# Reading a minibinder interface on a bacterial endonuclease

The surface we are looking at belongs to a bacterial PD(D/E)XK endonuclease domain-containing protein. It spans exposed strands, neighbouring helices and lysine-rich loops, and an 88-residue minibinder covers it mainly with its second and third helices. Every structure and every shift in binding here is computed, and none has been checked by measurement.

Here is the target: MAKQKTQKQNIGNAGEYYIASRLSALNFVATITLGRAEKYDILTLSPKGKLSKISIKTKEVENTNGFILSIKDETGQSDDFYYIFVKLNEFEREPDFWVIPSNIVCPLLREGHDKWRNTLGKNNKKHGVSNVRYLPIRLKGSDKLYYPQNWETKMEKYYKNLEQLL

And here is the starting binder: MNAEEARRMLEDVLPPTLLEAQADLKMHLLEVEYDFEDSPRVQRRAARLWRYIDDHPEMTEAQIEELQAKIREVIEVAEEDEEAAAAQ

Folding the sequences together gives this model.
Amino acid sequence: MAKQKTQKQNIGNAGEYYIASRLSALNFVATITLGRAEKYDILTLSPKGKLSKISIKTKEVENTNGFILSIKDETGQSDDFYYIFVKLNEFEREPDFWVIPSNIVCPLLREGHDKWRNTLGKNNKKHGVSNVRYLPIRLKGSDKLYYPQNWETKMEKYYKNLEQLL
Amino acid sequence: MNAEEARRMLEDVLPPTLLEAQADLKMHLLEVEYDFEDSPRVQRRAARLWRYIDDHPEMTEAQIEELQAKIREVIEVAEEDEEAAAAQ
Repeated sequence: MAKQKTQKQNIGNAGEYYIASRLSALNFVATITLGRAEKYDILTLSPKGKLSKISIKTKEVENTNGFILSIKDETGQSDDFYYIFVKLNEFEREPDFWVIPSNIVCPLLREGHDKWRNTLGKNNKKHGVSNVRYLPIRLKGSDKLYYPQNWETKMEKYYKNLEQLL
Repeated sequence: MNAEEARRMLEDVLPPTLLEAQADLKMHLLEVEYDFEDSPRVQRRAARLWRYIDDHPEMTEAQIEELQAKIREVIEVAEEDEEAAAAQ
């Protein structure tokens, strides 16, 4: 069968289904909202009784060295709200994923974008507000200008860390 | 975003040997990847160019020429996809 490009909606669904299956295997109740919740894709109840809201951000391999988010992801953080970032790897190997509290994600995106806005661009003018945000997996080159030096270490702590949801 | 807006953002930056210029190019390439939802060819080229910048923070003259050629390719493909969409 010829290799076909996966549509963007199906990539997102694959990430959601993958995470829900991993949670179910750990005795979580995992419910996919099917777009009926404004900001989250999964509502989960841990075997210890903790209820969490989860936003899933999914990518294929080979796009960028991080995740593209939007201006909407700068706000709405809370103690029960998490992001899970999923790199599918075309299922040619096990997907990679990171479980990050919204209280970490939202300020990271806001502060990174604010630093970029305050860097002078062409004609010595500040940049305007972009609708795009970026969360790096690794810090390379110019990423070091806009993200905390310890971010790679934090990403390692979030790697496959579903224990945060217990 | 349309192809002409992408051209202005991508072709009109400071010298790419500067980290700030690289950051601007990378931000604009993320905007292209985000905004060209119906143009997978554009999205792929923007993502590849983004990685190229990451892989070459100390660009040689040859790499700068290659970068500029890759920018032109992103814009050309965006123009082609816009023309194809308008013909529908």

Each round makes a few swaps in the current lead, the best design so far, and is judged against it. Swaps are always in the binder.

## Round 1: L19I, P40I, D54S

We begin with Leu19, which rests on target Gly141, Ser142 and Leu145. Pro40 meets target Lys5, and Asp54 meets target Lys140.

Predicted affinity is much lower. The binder shifts, and although Ser54 still reaches Lys140, both isoleucines only graze the target. Branching close to the backbone may spoil the fit at 19, but we cannot separate the swaps.

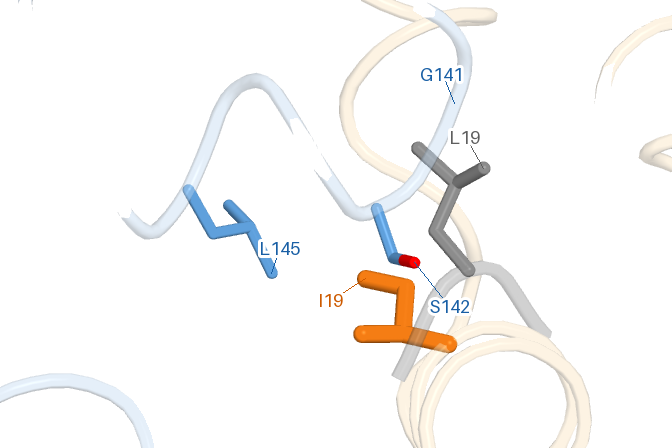
L19I beside target Gly141, Ser142 and Leu145, with the old side chain gray, the new one orange and target residues blue. Throughout, dashed lines are the polar contacts of just the one model drawn; some don't hold up in repeat predictions, and the text doesn't count them.

## Round 2: D24Y, E37V

Asp24 hydrogen-bonds to target Trp116 and His127, while Glu37 brushes target Lys8.

The predicted effect is negative. Val37 settles against Lys8, and Tyr24 lies on target Leu120 and His127 in a shifted pose. Packing probably cannot replace the small carboxylate's hydrogen bonds.

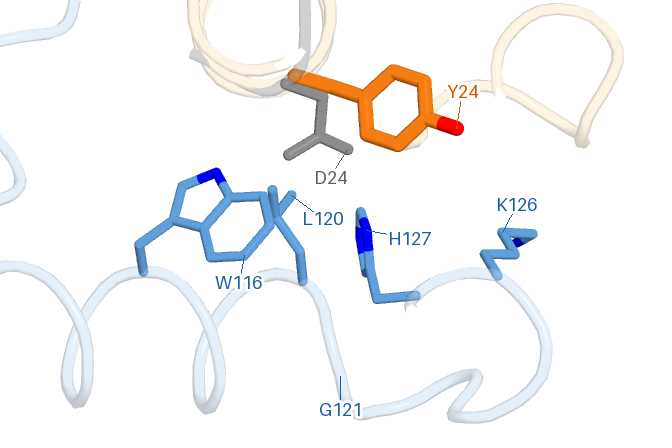
D24Y with target Trp116, Leu120 and His127.

## Round 3: A23Q, D24F, L30W

Ala23 sits against target Tyr146, Asp24 bonds to target Trp116 and His127, and Leu30 covers target Ile68 and Tyr134.

Predicted binding is sharply reduced. Gln23 adds a hydrogen bond to target Ser142 and Trp30 keeps the leucine's partners, but Phe24 only packs on His127. The pose moves, suggesting too much bulk along the second helix.

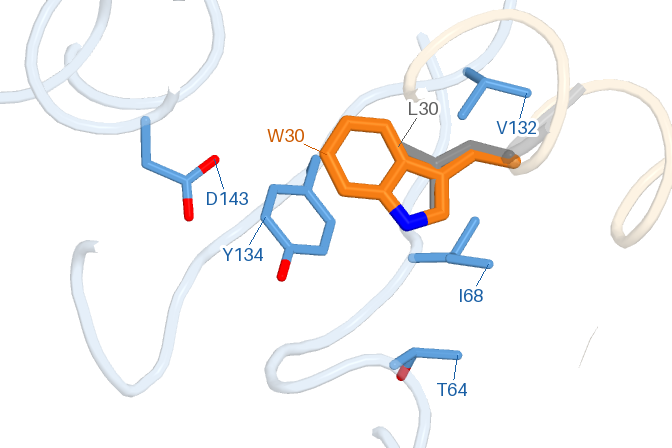
L30W with target Ile68, Val132 and Tyr134.

## Round 4: E31N, A47F, R51F

Glu31 hydrogen-bonds to target Ser130 and leans on target Val132. Ala47 skims target Glu62 and Asn63, whose backbone accepts hydrogen bonds from Arg51.

The predicted effect is strongly negative. No reliable pose emerges, so we can only suspect that two phenyl rings suit this polar loop poorly.

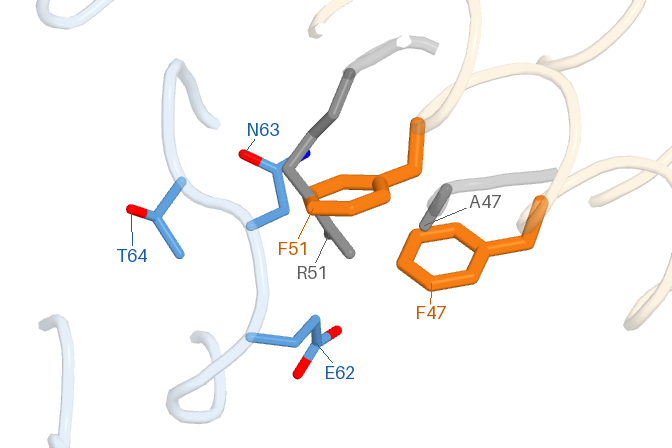
R51F and A47F near target Glu62, Asn63 and Thr64.

## Round 5: A23G, A47G, W50H

Ala23 touches target Tyr146, Ala47 lies at the edge of target Glu62 and Asn63, and Trp50 spreads over target Thr64, Asn65 and Tyr134.

Predicted affinity is higher, and this becomes the current lead. The glycines make little contact, His50 retains Thr64 and Tyr134, and binder Gln22 now hydrogen-bonds to target Ser142. Glycine usually destabilizes helices, but these three reductions in size may together let the binder seat better.

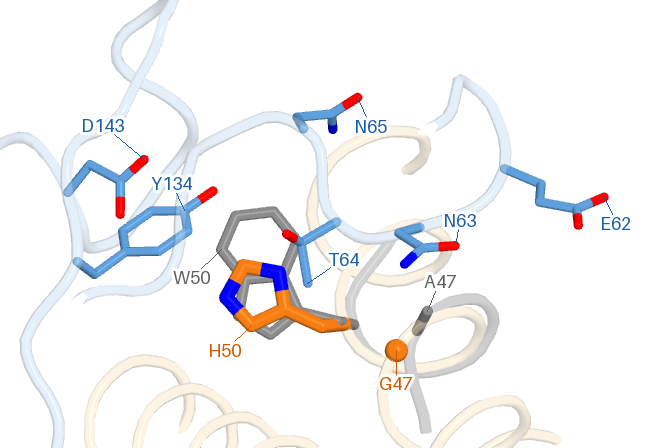
W50H and A47G with target Asn63, Thr64, Asn65 and Tyr134.

## Round 6: L19M, H50Y

In the new lead, Leu19 still rests on target Gly141, Ser142 and Leu145, and His50 on target Thr64 and Tyr134.

Here predicted binding is greatly reduced. Tyr50 adds a hydrogen bond to target Asp143, but flexible Met19 finds no lasting partner. Losing the leucine's packing, or restoring bulk at 50, may outweigh that bond.

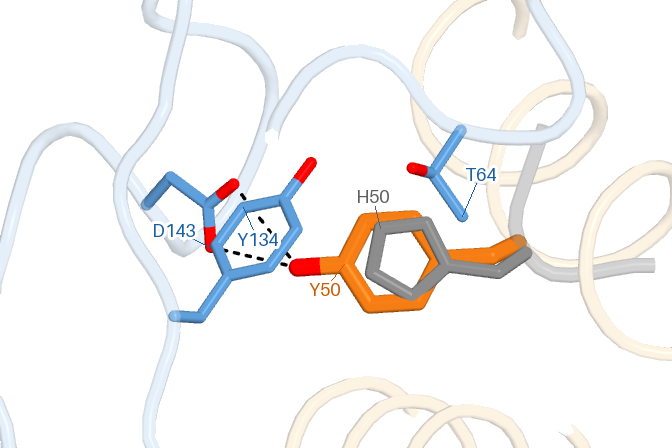
H50Y with target Thr64, Tyr134 and Asp143.

## Round 7: M9Q, Q22N, H50L

Met9 has no regular partner on the target. Gln22 bonds to target Ser142, and His50 touches target Thr64 and Tyr134.

We get much lower predicted affinity. Gln9 stays unengaged, the shorter Asn22 scarcely reaches Ser142, and Leu50 keeps only Thr64. Binder Lys26 also loses hydrogen bonds to target Lys140 and Ser142, so this whole edge may be loosening.

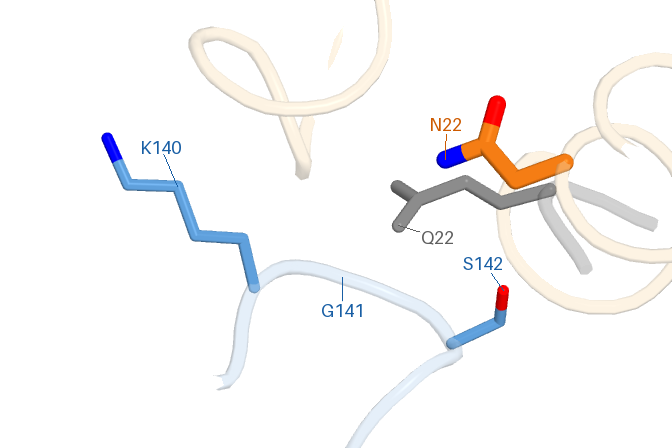
Q22N beside target Lys140, Gly141 and Ser142.

## Round 8: M9F, G23S, Y34H

Met9 is free of the target, Gly23 skims target Trp116, Ser142 and Tyr146, and Tyr34 lies across target Ile68, Ser70 and Val132.

Predicted binding is reduced. Phe9 engages nothing, and His34 misses Ser70. Ser23 bonds to Tyr146, but binder Leu19 slips off target Gly141 and Leu145, so even a small side chain at 23 may act as a wedge.

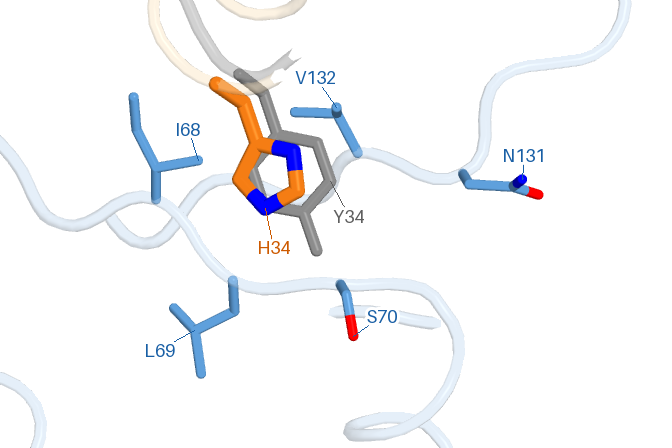
Y34H over target Ile68, Ser70 and Val132.

## Round 9: L14Y, L19K, H50I

Leu14 makes no lasting contact. Leu19 covers target Gly141, Ser142 and Leu145, while His50 meets target Thr64 and Tyr134.

The predicted effect of these swaps is negative. Tyr14 stays free, Lys19 keeps only Leu145, and Ile50 only Thr64. A charged, flexible lysine is plausibly a poor substitute for leucine on this patch.

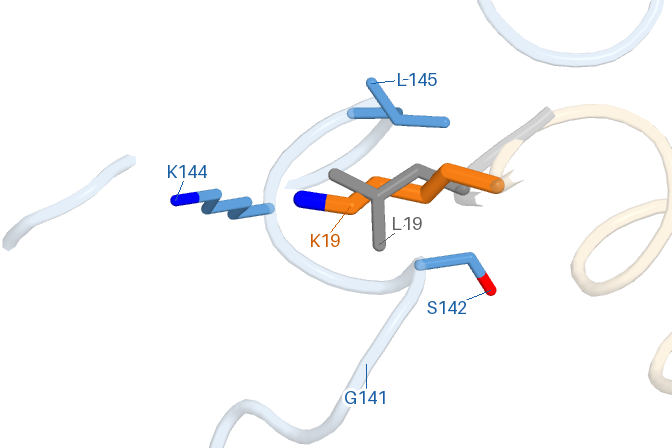
L19K with target Gly141, Ser142 and Leu145.

## Round 10: Q22E, Y34Q

Gln22 hydrogen-bonds to target Ser142, and Tyr34 spans target Ile68, Ser70 and Val132.

Predicted affinity comes out lower. Glu22 preserves the glutamine's contacts, whereas Gln34 loses Ser70. That points toward the missing ring, although the added negative charge could also matter.

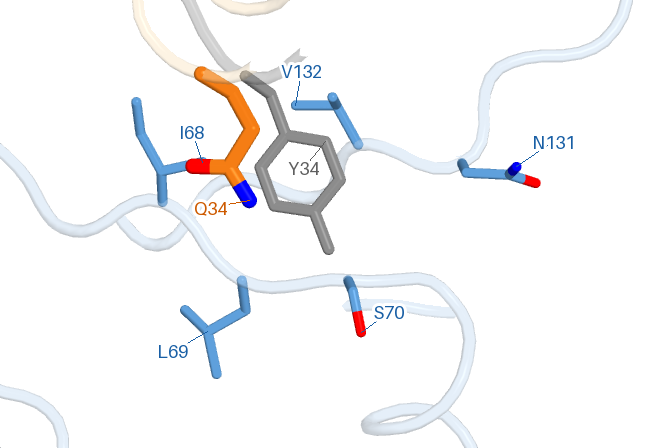
Y34Q over target Ile68, Ser70 and Val132.

## Round 11: L14I, R51N, D54G

Leu14 is unengaged. Arg51 bonds to target Asn65 and the backbone of target Val61, Asn63 and Thr64, close to positively charged target Lys59. Asp54 bonds to Asn65 and touches target Lys140, near negatively charged target Asp143.

Predicted binding is essentially unchanged, and the lead stays. Ile14 remains free, Asn51 holds Asn63 and Asn65, and Gly54 makes little contact. Relief from like-charge repulsion may offset the lost bonds.

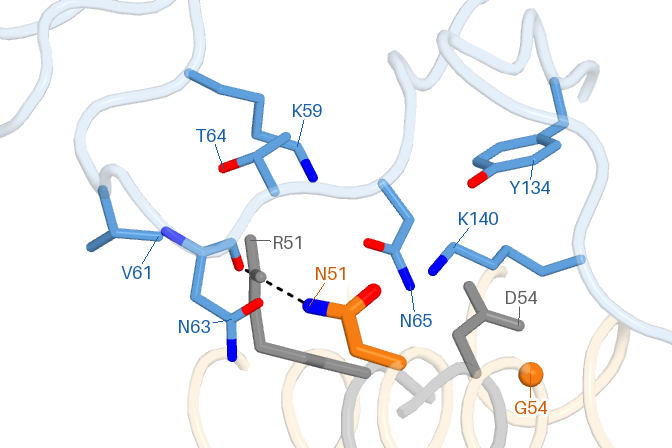
R51N and D54G with target Lys59, Asn63, Asn65 and Lys140.

## Round 12: G23Q, E31K, D54Y

Gly23 lies lightly against target Trp116, Ser142 and Tyr146. Glu31 bonds to target Ser130, and Asp54 to target Asn65.

The predicted effect is large and negative. The binder adopts a different pose, with Gln23 on target Gly141, Tyr54 on target Asn63 and Thr64, and Lys31 touching Ser130 without the hydrogen bond. Added bulk and a reversed charge probably disrupt the original fit.

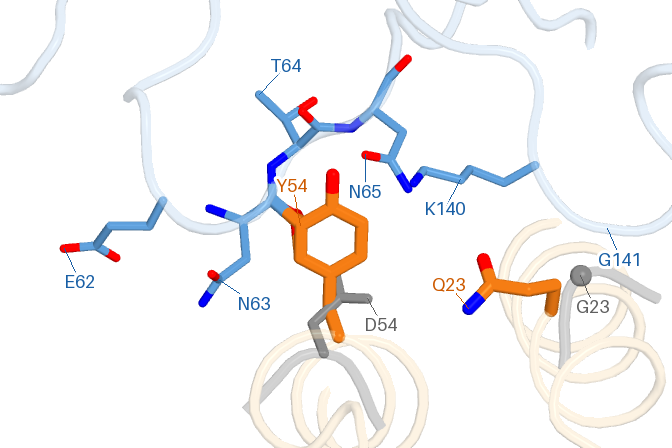
D54Y and G23Q near target Asn63, Thr64 and Gly141, with the old binder laid onto the new pose.

## Round 13: M9E, K26R, R51N

Met9 has no partner, and Arg51 grips the target loop around Asn63. Lys26 forms a salt bridge with target Asp143 and bonds to target Ser142 and the Lys140 backbone.

This time predicted affinity is lower. Glu9 is unengaged, Asn51 behaves as in round 11, and Arg26 keeps only the salt bridge. Since Asn51 was tolerated there, suspicion falls on arginine's broader tip, though the accompanying swaps differ.

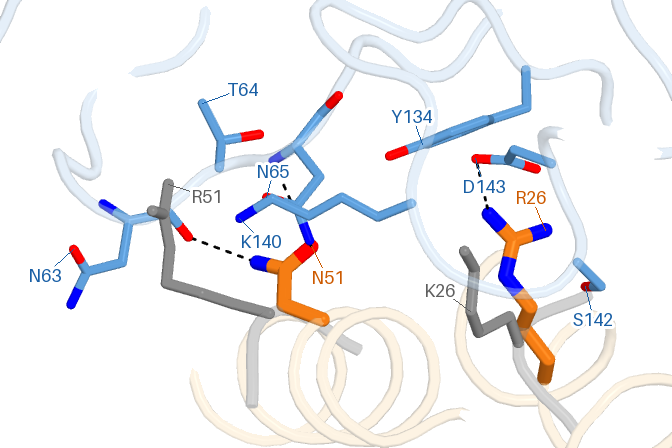
R51N and K26R with target Asn63, Asn65, Ser142 and Asp143.

## Round 14: P16E, E20D, R51K

Pro16 has no steady partner, Glu20 brushes target Leu145, and Arg51 bonds along the target loop from Val61 to Asn65.

Predicted binding is reduced by a wide margin. Glu16 and Asp20 both reach target Lys122, Glu16 through a salt bridge, while binder Leu19 leaves target Gly141 and Leu145. Lys51 touches the loop without bonding to it, suggesting that charge alone cannot do arginine's job.

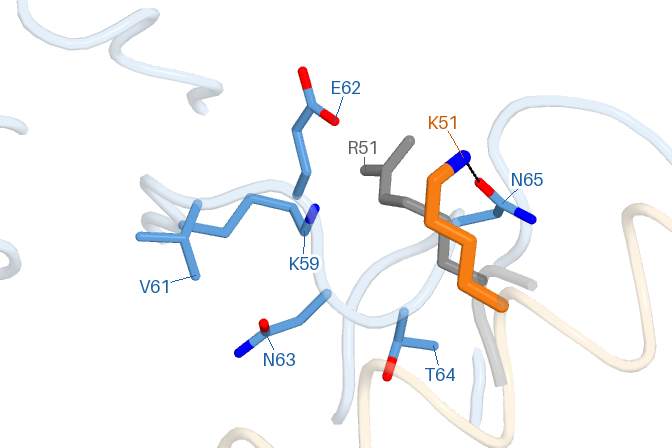
R51K along the target loop from Val61 to Asn65.

## Round 15: E11D, Y34F

Glu11 bonds through its backbone to target Lys122, and Tyr34 covers target Ile68, Ser70 and Val132.

The predicted effect is about neutral, so we keep the lead. Asp11 only brushes Lys122, and Phe34 retains all of the tyrosine's partners, suggesting that the hydroxyl is dispensable. Binder Gln22 loses target Ser142 at no evident net cost.

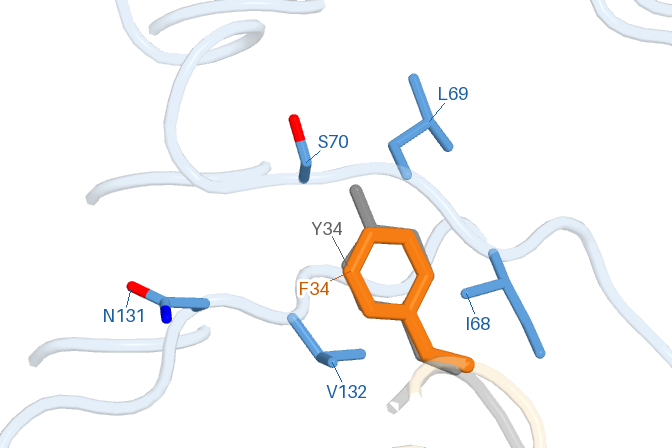
Y34F over target Ile68, Ser70 and Val132.

## Round 16: E33K, H50I

Glu33 bonds to target Asn63 and touches target Ile68, while His50 meets target Thr64 and Tyr134.

Predicted binding is improved, giving us a new lead. Lys33 lies along Thr64 and Ile68, and Ile50 keeps Thr64. Elsewhere, binder Asp24 regains its bond to target Trp116, and binder Lys26 packs against Tyr134. Lysine's long carbon chain may suit this spot, but neither swap is isolated. Ile50 also appeared in round 9, which hints that its companions were the trouble there.

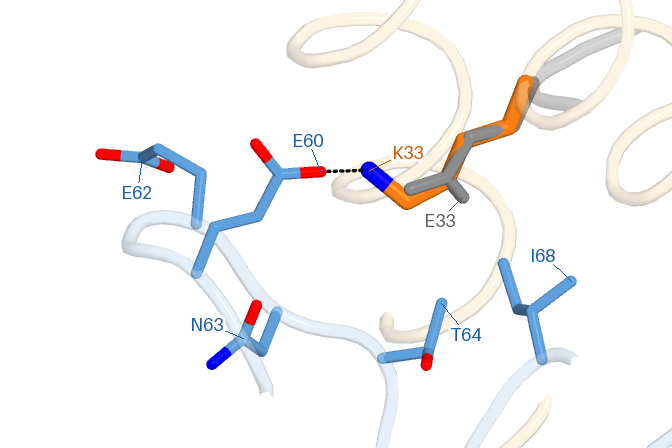
E33K with target Asn63, Thr64 and Ile68.

## Round 17: G23L, D55M

Gly23 sits just off target Trp116, Ser142 and Tyr146, and Asp55 forms a salt bridge with target Lys140.

Predicted affinity is far lower. The model gives no dependable pose, so crowding at 23 and the missing charge at 55 remain only possible explanations.

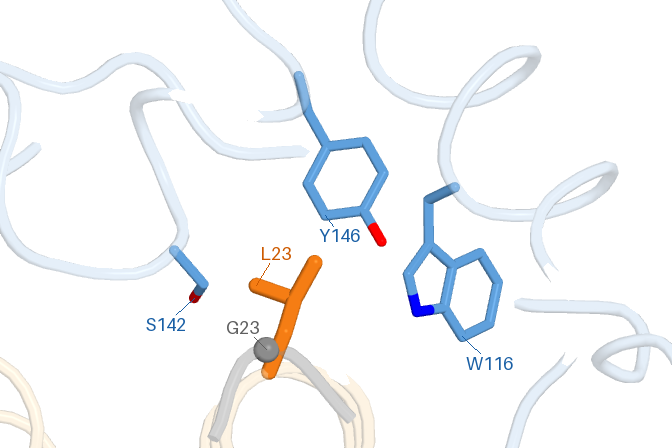
G23L near target Trp116, Ser142 and Tyr146.

## What this target wants

The best design comes from round 16 and carries A23G, E33K, A47G and W50I. Its predicted affinity is much higher than the starting binder's, and its interface is modelled with confidence.

Its sequence is: MNAEEARRMLEDVLPPTLLEAQGDLKMHLLEVKYDFEDSPRVQRRAGRLIRYIDDHPEMTEAQIEELQAKIREVIEVAEEDEEAAAAQ

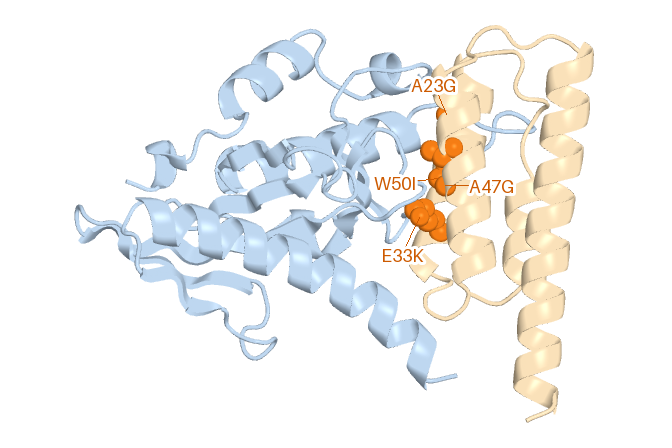
The final complex, with the target pale blue, the binder pale orange and side chains that differ from the start as orange spheres.

Because swaps always came in groups, these preferences are inferences. The predictions favor a second helix that packs closely: binder Leu19 on target Gly141 and Leu145, Met27 on target Trp116, Leu30 on target Ile68 and Tyr134, and tyrosine or phenylalanine at 34 over target Ser70 and Val132. They also favor glycine at 23 and lysine at 33.

Around that packing, they favor keeping binder Asp24 for target Trp116 and His127, Lys26 for target Asp143, and Glu31 for target Ser130. On the third helix, the favored pattern is glycine at 47, isoleucine at 50 against target Thr64, arginine or possibly asparagine at 51 bonding to target Asn63 and Asn65, and Asp55 facing target Lys140.

The predictions argue against replacing Leu19, enlarging position 23, putting rings at 24, or crowding the target's Asn63 loop with aromatics at 47, 51 or 54. They favor preserving the overall fit over gaining a single hydrogen bond or salt bridge at its expense.